# Editing a minibinder against a DUF6265 domain

The binder covers a surface made mostly of β-strands and their connecting loops, where aromatic and aliphatic side chains lie among acidic ones. This surface belongs to the target, a DUF6265 domain-containing protein from Pseudomonadota. The binder is a helical minibinder of 82 residues that meets it mainly through its first two helices.

Target sequence: MRSLLFLLALLSAPCAAAQDISDLRWLSGCWRTEAPSDPESGATYTEVWIAPPAPMLLGFGFTVGEGEVQGWEQTRIEVNGRLEFVAMPLGGFPVRFQIVEAAERPENARHADNYVVFENPAHDFPQRISYMRDGNRLTAEISSIDRSDAYTFEYRRIRCPANLRP

Starting binder: MSRRSIAFILFKILAFPRRHRFEAFRRMFDKLFRRFLDDPSPENRREVEYFLEHLKRFFSRSGSPDALEEYRRMRDELRRAR

Predicted starting complex, target first:
Amino acid sequence: MRSLLFLLALLSAPCAAAQDISDLRWLSGCWRTEAPSDPESGATYTEVWIAPPAPMLLGFGFTVGEGEVQGWEQTRIEVNGRLEFVAMPLGGFPVRFQIVEAAERPENARHADNYVVFENPAHDFPQRISYMRDGNRLTAEISSIDRSDAYTFEYRRIRCPANLRP
Amino acid sequence: MSRRSIAFILFKILAFPRRHRFEAFRRMFDKLFRRFLDDPSPENRREVEYFLEHLKRFFSRSGSPDALEEYRRMRDELRRAR
Repeated sequence: MRSLLFLLALLSAPCAAAQDISDLRWLSGCWRTEAPSDPESGATYTEVWIAPPAPMLLGFGFTVGEGEVQGWEQTRIEVNGRLEFVAMPLGGFPVRFQIVEAAERPENARHADNYVVFENPAHDFPQRISYMRDGNRLTAEISSIDRSDAYTFEYRRIRCPANLRP
Repeated sequence: MSRRSIAFILFKILAFPRRHRFEAFRRMFDKLFRRFLDDPSPENRREVEYFLEHLKRFFSRSGSPDALEEYRRMRDELRRAR
């Protein structure tokens, strides 16, 4: 029985850093914040990730409130030596965050199905972006490098809009 | 903090539940305002103003009196600083 516990611990250590884009395909899908109880006074944010048959993830996000797009961004994850997260808020200049290899899971991500961290210590804010997935829930966190000043975005997986084309 | 960094966060906070949204806006303002107080450059002042301009625009459309009052408190804090 004690020897089996050793073997199970070894089998459960797939925490190797994602080195290949295919290790991040779990991000793909359409993700949305929960609808507000008062749709006239609230907004929703939608984040979309498309995984083409290529070494890249393509993404975008947008907020709709009061019948208008309040803001949007374009994103991607690509190989540039290592995996990099690239964000272009409002179509602006890219900000690049490098993947953190073998990132230690914080307590709130200890049992999540998937977890990934990207960092840019030279950026003013955010310096750290993480995603965790647990079934049909996706959580994004942005923060300073030490996870201070954190903003956490919780999404549910939704059916992608019928007119979406990758 | 650039306008891109403010935009990165601000429109996503609009999607928070109402009670958490005001707390998040206050935290964002306090971060930007503290930075301006620590280094009162025109760039740091402009970042606080950019944040406030977006809040005003959003809250004016929503028509919530509590939201507009919170915006006015933040605006007045900046005005009193300089």

Every structure and every effect on binding described here is computed, not measured. Each trial edits the best design so far, called the incumbent, and is compared with it. Edited residues always belong to the binder.

## Trial 1: Phe16 to Met

Phe16, in the loop after helix 1, rests against the target's Phe153. According to the structural model, changing it to Met decreases binding, so the starting design stays. The variant cannot be placed on the target with confidence, leaving its contacts unknown. In this setting, a flexible thioether may be a poor substitute for contact between two rings.

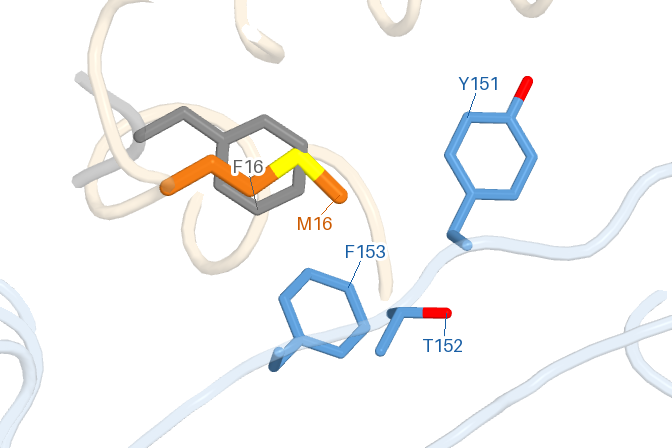
Phe16 to Met, with the old side chain in gray, the new one in orange, and the target's Tyr151, Thr152 and Phe153 in blue. Only one of the repeated predictions is pictured each time, with dashes for its possible hydrogen bonds; the text goes by what most predictions agree on, which may be fewer bonds.

## Trial 2: Leu14 to Val

Leu14, near the end of helix 1, touches the target's Gln70. Predicted binding deteriorates sharply with Val, and the edit is dropped. No reliable bound arrangement emerges. Valine is shorter and branches at its β-carbon, so it may both lose reach and destabilize the helix.

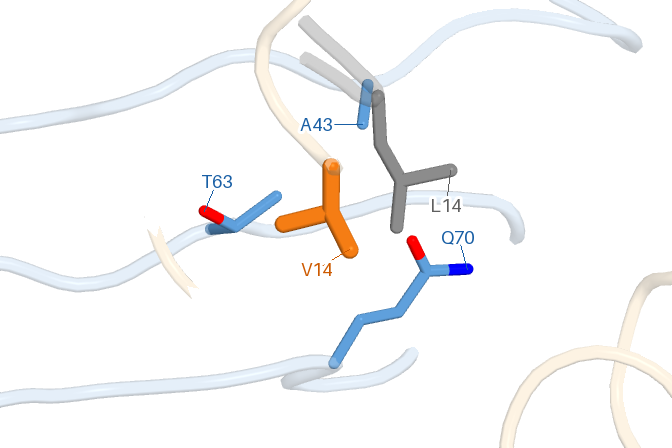
Leu14 to Val, beside the target's Ala43, Thr63 and Gln70.

## Trial 3: Ile9 to Trp

Ile9, in the middle of helix 1, nestles against the target's Phe125 and Ile142. Compared with the incumbent, the computed effect of Trp is strongly negative for binding, and Ile stays. The variant's position on the target is uncertain. A plausible reason is that the indole is too large for a hydrophobic site that isoleucine already fills.

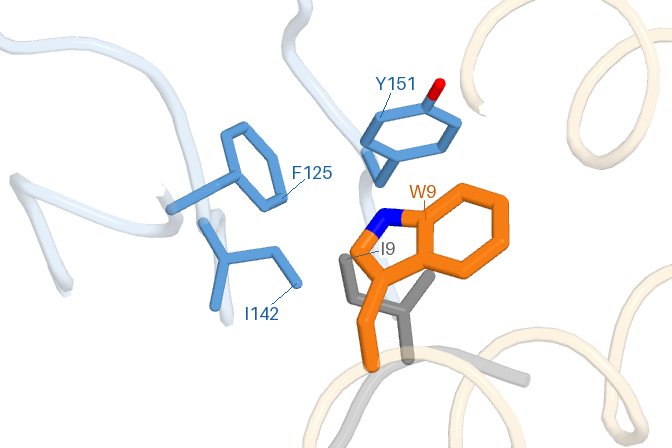
Ile9 to Trp, with the target's Phe125, Ile142 and Tyr151.

## Trial 4: Phe8 to Leu

Phe8 in helix 1 lies against the target's Pro89. Changing it to Leu likely leaves complex formation about the same, so the incumbent stands. Leu8 keeps the proline contact and also reaches the target's Glu73, suggesting that a nonpolar side chain can serve here without being aromatic.

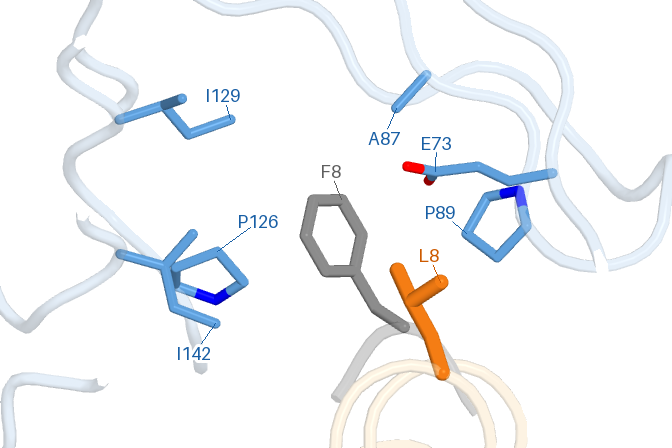
Phe8 to Leu, near target residues including Glu73, Ala87 and Pro89.

## Trial 5: Arg21 to Lys

Arg21 in helix 2 only grazes the target's Ser41. Lys makes predicted binding essentially no different and is not adopted. It brushes the same serine just as lightly. Trading one long, positive side chain for another at the rim probably changes little that the target encounters.

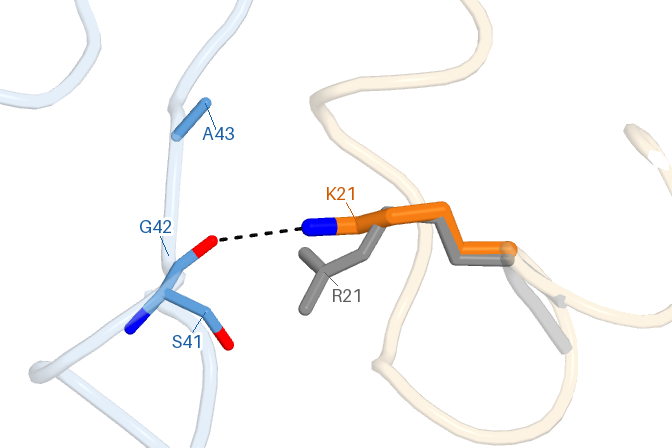
Arg21 to Lys, beside the target's Ser41, Gly42 and Ala43.

## Trial 6: Arg4 to Glu

Arg4, near the start of helix 1, contacts Gly92 in a target loop. According to the structural model, reversing its charge with Glu increases binding, and this variant becomes the incumbent.

Glu4 only skims the target's Pro89 and Leu90, so its own contacts do not explain the gain. Elsewhere, binder Phe8 now meets target Trp72, and binder Met28 settles against target Tyr151. A negative charge suits the amino end of a helix, so the edit may steady helix 1 or let the binder seat more closely.

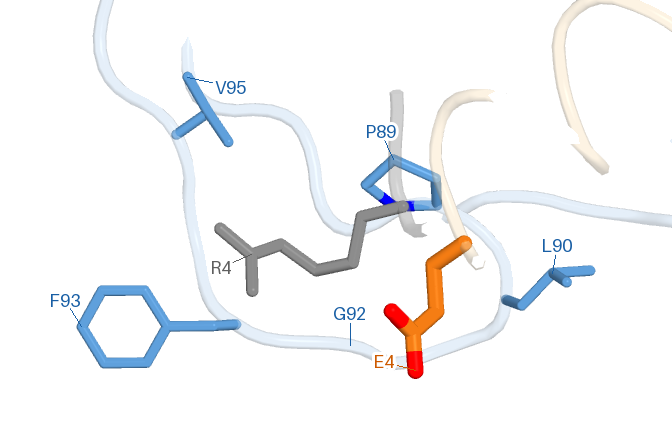
Arg4 to Glu, near target residues including Pro89, Leu90 and Gly92.

## Trial 7: Arg27 to Val

Arg27 in helix 2 hydrogen-bonds to the backbone of the target's Ala150 and lies along its Tyr151. After the change to Val, modelled binding deteriorates greatly, and Arg is retained. The complex is too uncertain to show new contacts. Valine's side chain cannot donate a hydrogen bond and is probably too short to cover the tyrosine.

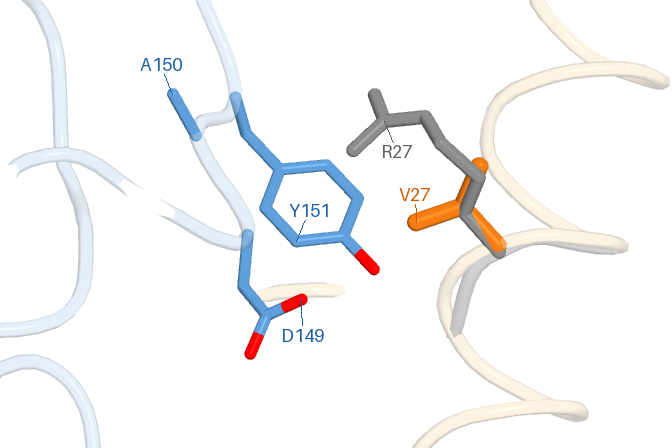
Arg27 to Val, overlaid on the incumbent's pose, with the target's Asp149, Ala150 and Tyr151.

## Trial 8: Ala15 to Gln

Ala15, at the end of helix 1, tucks against the target's Thr33, Thr44 and Tyr45. The computed outcome for Gln is strongly negative for binding, so the incumbent remains. The variant has no dependable placement. The helix seems to approach the target so closely here that a longer, polar side chain cannot fit.

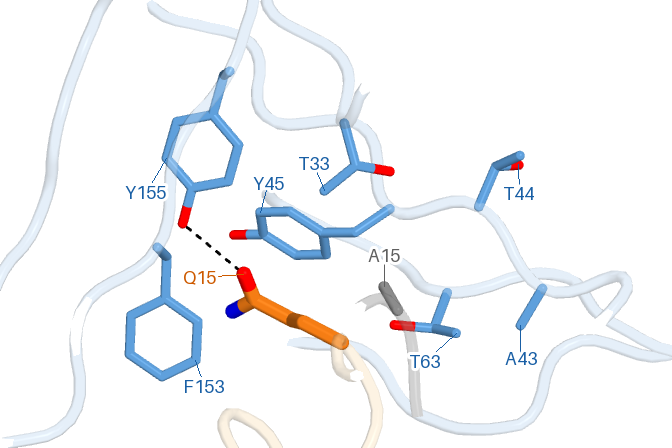
Ala15 to Gln, among target residues including Thr33, Thr44 and Tyr45.

## Trial 9: Arg21 to Leu

This edit removes the charge of Arg21, which makes only glancing contact with the target's Ser41. Leu is predicted to leave complex formation largely unaffected and is not kept. It finds no lasting partner on the target. Binder Phe16 gains contact with target Tyr151, and binder Arg27 forms a salt bridge with target Asp149, without evident benefit. With both Lys and Leu tolerated, position 21 appears to contribute little.

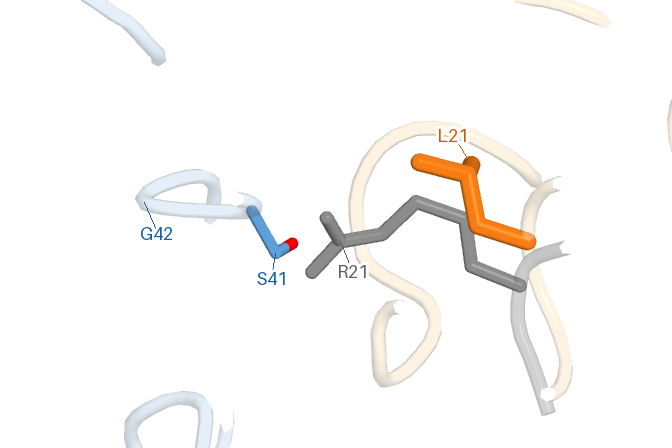
Arg21 to Leu, beside the target's Ser41 and Gly42.

## Trial 10: Phe11 to Leu and Lys31 to Arg

Phe11 in helix 1 makes a backbone hydrogen bond to the target's Thr63 and covers its Gln70, Gly71 and Leu90. Lys31 in helix 2 touches target Phe125 and forms a salt bridge with target Asp149. Together, the edits make predicted binding weaker, and both are discarded.

Arg31 preserves lysine's contacts, whereas Leu11 keeps only Gln70 and loses the hydrogen bond. A new salt bridge from binder Lys12 to target Glu73 does not compensate. Loss of the broad ring is the likelier cause, though the pair does not isolate it.

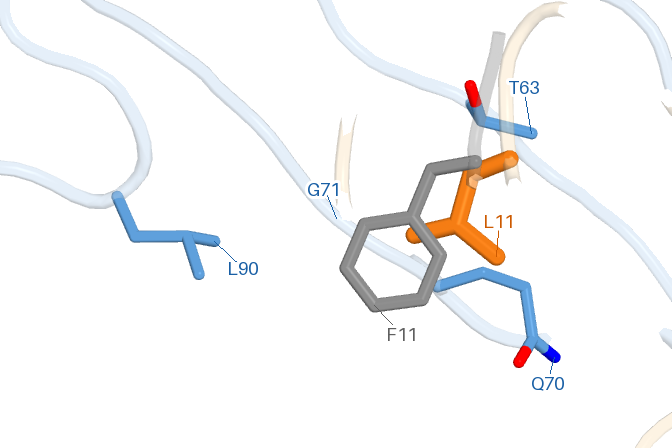
Phe11 to Leu, with the target's Thr63, Gln70, Gly71 and Leu90.

## Trial 11: Ser5 to Trp

Ser5 in helix 1 scarcely reaches the target's Pro89. According to the structural model, Trp greatly increases binding, and it joins Glu4 in the new incumbent.

Trp5 spreads across the target's Ala87, Pro89, Val95, Phe97, His123 and Pro126. These form a largely nonpolar patch that the small serine leaves unused. Burying it under a broad, rigid indole probably accounts for the gain. Unlike position 9, this site seems to have room to spare.

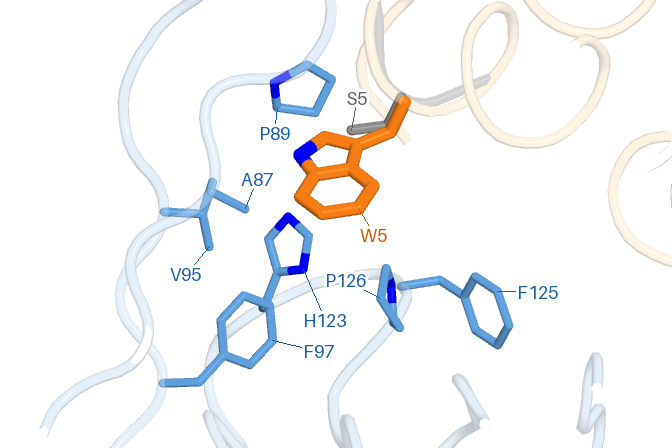
Ser5 to Trp, among target residues including Ala87, Pro89, Val95, Phe97, His123 and Pro126.

## Trial 12: Ala15 to Phe

Ala15 still sits against the target's Thr33, Thr44 and Tyr45. With Phe in its place, predicted binding deteriorates severely, and the edit is rejected. The ring contacts target Ala43, Thr44, Tyr45 and Thr63, but binder Phe11 loses its backbone hydrogen bond to that last residue. Since polar Gln and nonpolar Phe both fare badly, size is the likely problem: extra bulk may wedge the helix away.

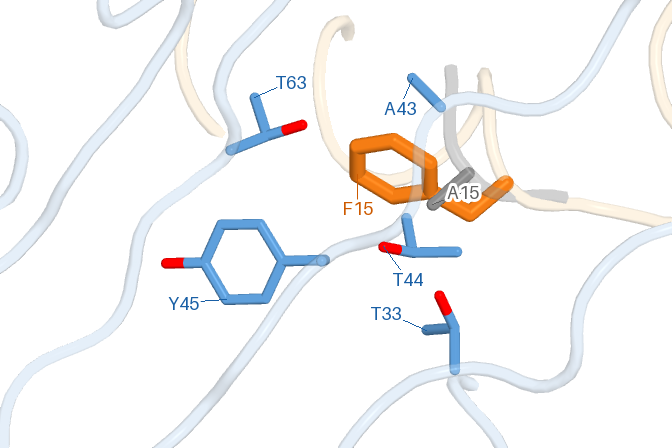
Ala15 to Phe, with the target's Thr33, Ala43, Thr44, Tyr45 and Thr63.

## Trial 13: Phe11 to Met and Met28 to His

Phe11 touches the target's Gln70, Gly71 and Leu90 and has its backbone hydrogen bond to target Thr63. Met28 in helix 2 makes a backbone hydrogen bond to target Tyr151. Against the incumbent, the pair's computed effect is strongly negative for binding, and neither edit is kept.

Met11 retains its bond and lies against target Tyr45, Gly71, Trp72 and Glu73, while His28 touches and hydrogen-bonds to Tyr151. Elsewhere, binder Ile9 loses target Ile142, binder Lys31 loses target Phe125, and binder Glu47 approaches the like-charged target Asp124. This suggests an unfavorable shift of the binder, for which either edit could be responsible.

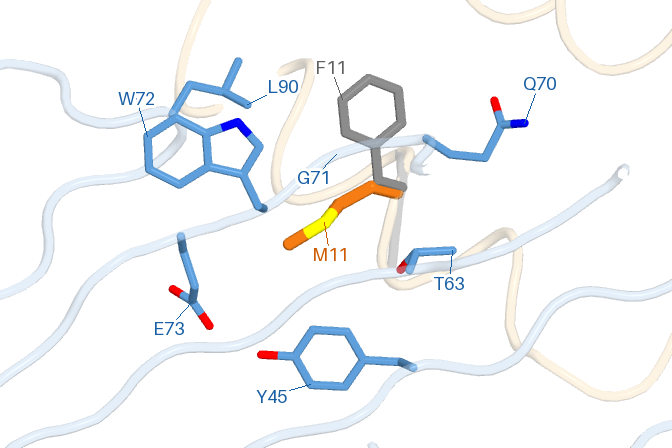
Phe11 to Met, near target residues including Tyr45, Thr63, Gly71, Trp72 and Glu73.

## Trial 14: Phe8 to Ile and Lys31 to Arg

Phe8 now contacts the target's Tyr45, Trp72, Glu73 and Pro89, while Lys31 engages its Phe125 and Asp149. The two edits likely leave complex formation about the same, and the incumbent holds.

Ile8 gives up only Tyr45, and Arg31 keeps lysine's partners. Salt bridges appear from binder Lys12 to target Glu73 and from binder Arg18 to target Asp38, with no clear net gain. Arg31 seems tolerable, which adds to the suspicion of Leu11 in trial 10.

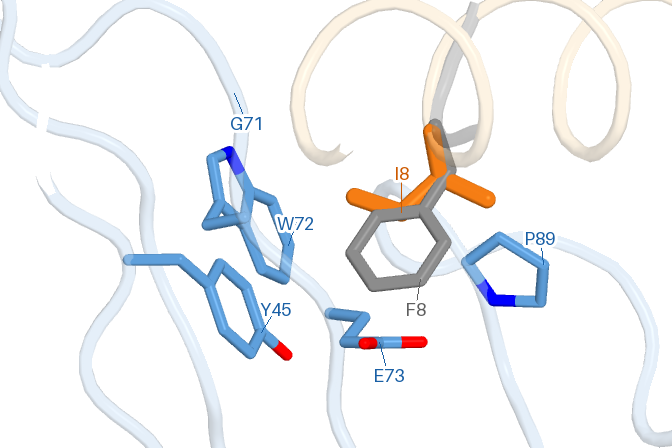
Phe8 to Ile, with the target's Tyr45, Gly71, Trp72, Glu73 and Pro89.

## Trial 15: Arg27 to Tyr

Arg27 continues to bond to the backbone of target Ala150 and lean on target Tyr151. Tyr makes predicted binding much weaker, so Arg stays. No trustworthy arrangement is available to inspect. With both small Val and large Tyr disfavored, this position probably depends on arginine's flexible reach, hydrogen bonding and positive charge near target Asp149.

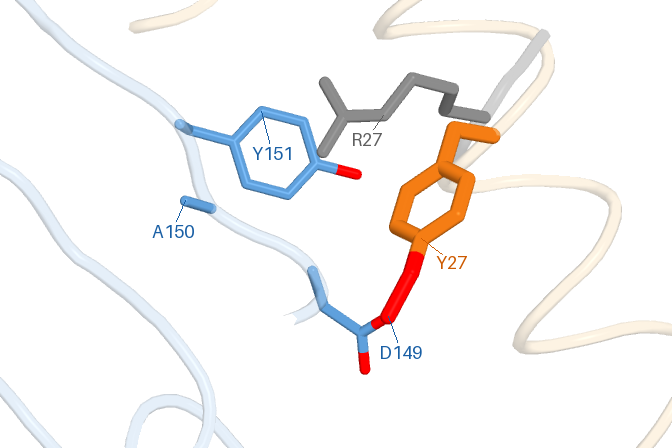
Arg27 to Tyr, beside the target's Asp149, Ala150 and Tyr151.

## Trial 16: Phe8 to Ile and Phe16 to Met

Phe8 touches the target's Tyr45, Trp72, Glu73 and Pro89, and Phe16 touches its Thr152 and Phe153. According to the structural model, the pair increases binding, and both edits enter the incumbent.

Ile8 keeps all but Tyr45, and Met16 keeps Phe153. Binder Lys12 gains a salt bridge to target Glu73, while binder Arg21 and Arg61 settle against target Ser41 and Glu66, respectively. That bridge also appears in trials 10 and 14, so it is not a sufficient explanation.

Met16 alone is unfavorable in the starting design, and Ile8 is neutral alongside Arg31. Their value apparently depends on the surrounding sequence, perhaps because two slimmer side chains let this version of the binder seat better. Neither can take sole credit.

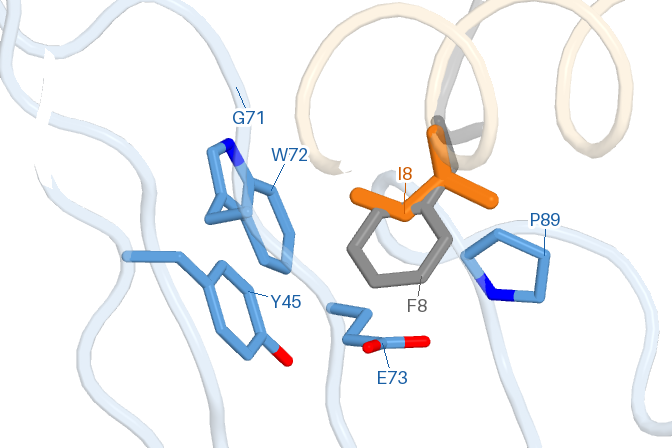
Phe8 to Ile, among the target's Tyr45, Gly71, Trp72, Glu73 and Pro89.

## Trial 17: Ala15 to Phe

With Met16 now beside it, Ala15 contacts the target's Thr44 and Tyr45. Modelled binding again deteriorates sharply with Phe, and Ala remains. The ring adds target Thr33, Ala43 and Thr63, but binder Phe11 loses its backbone hydrogen bond, and the new contacts of binder Arg21 and Arg61 vanish. Space here seems just as tight as before, and touching more residues does not mean fitting better.

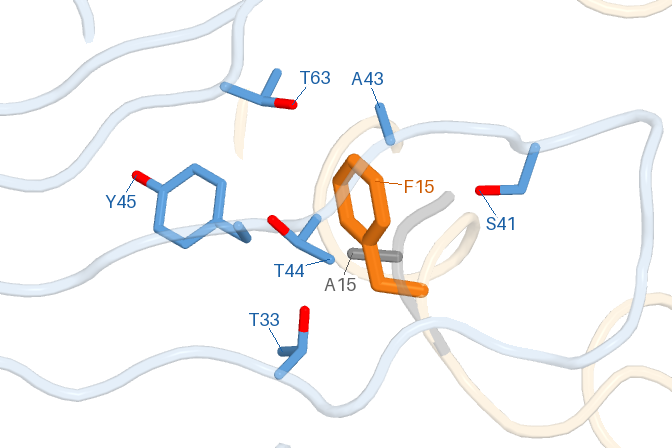
Ala15 to Phe, near target residues including Thr33, Ala43, Thr44, Tyr45 and Thr63.

## Trial 18: Met28 to Phe and Leu32 to Ile

Met28 rests on the target's Tyr151 and makes a backbone hydrogen bond to it. Leu32, a turn further along helix 2, has no persistent target contact. The computed outcome is roughly flat for binding, and the incumbent stays.

Phe28 preserves both interactions, Ile32 remains without a steady partner, and binder Arg21 slips off target Ser41. Both edits conserve hydrophobic character, which may be why so little changes.

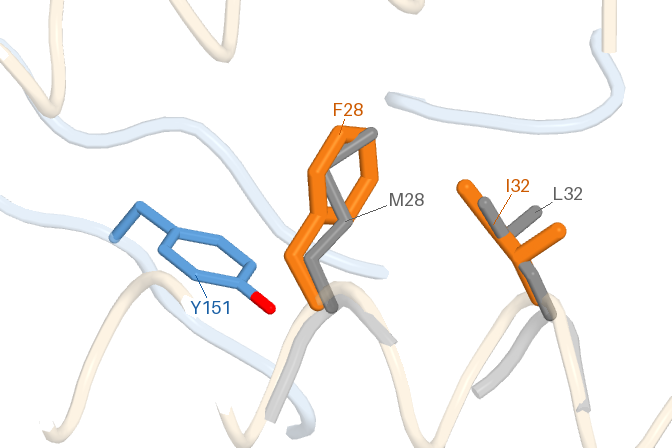
Met28 to Phe and Leu32 to Ile, with the target's Tyr151.

## What this target wants from a binder

The best design comes from trial 16 and carries Arg4 to Glu, Ser5 to Trp, Phe8 to Ile and Phe16 to Met. It is predicted to bind far better than the starting design, and its interface is modelled with confidence.

Final binder: MSREWIAIILFKILAMPRRHRFEAFRRMFDKLFRRFLDDPSPENRREVEYFLEHLKRFFSRSGSPDALEEYRRMRDELRRAR

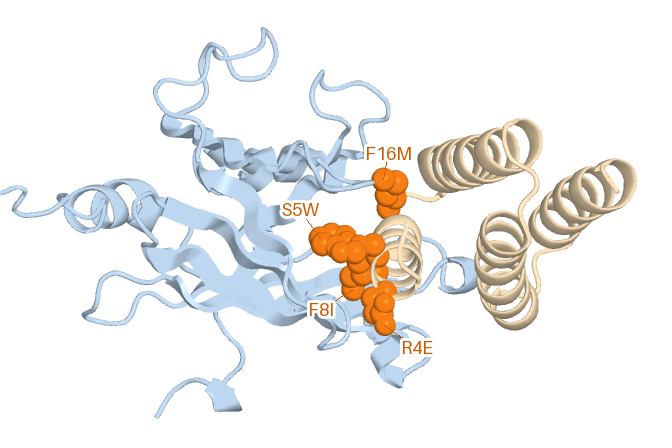
The final complex, with the target in pale blue, the binder in pale orange and the side chains that differ from the start as orange spheres.

On binder helix 1, the predictions favor a nonpolar face sized to the available space. That means a large aromatic at position 5 for the patch around target Val95 and Phe97, Ile9 against target Phe125 and Ile142, Leu at 14 and a small Ala at 15. Phe appears preferable at 11, with its backbone bond to target Thr63, although it is changed only in paired edits. Glu is favored over Arg at 4. Position 8 accepts several hydrophobic side chains, while the choice at 16 depends on context.

On helix 2, the predictions favor Arg27 against target Ala150 and Tyr151, and accept Met or Phe at 28. Binder Lys12, Arg18, Lys31 and Arg35 pair with target Glu73, Asp38, Asp149 and Asp124, respectively, though no trial isolates the worth of these bridges. Position 21 is permissive.

The predictions argue against adding bulk at 9 or 15, shortening Leu14 to Val, or replacing Arg27. Their largest gain comes from filling an unused hydrophobic patch beside the existing interface.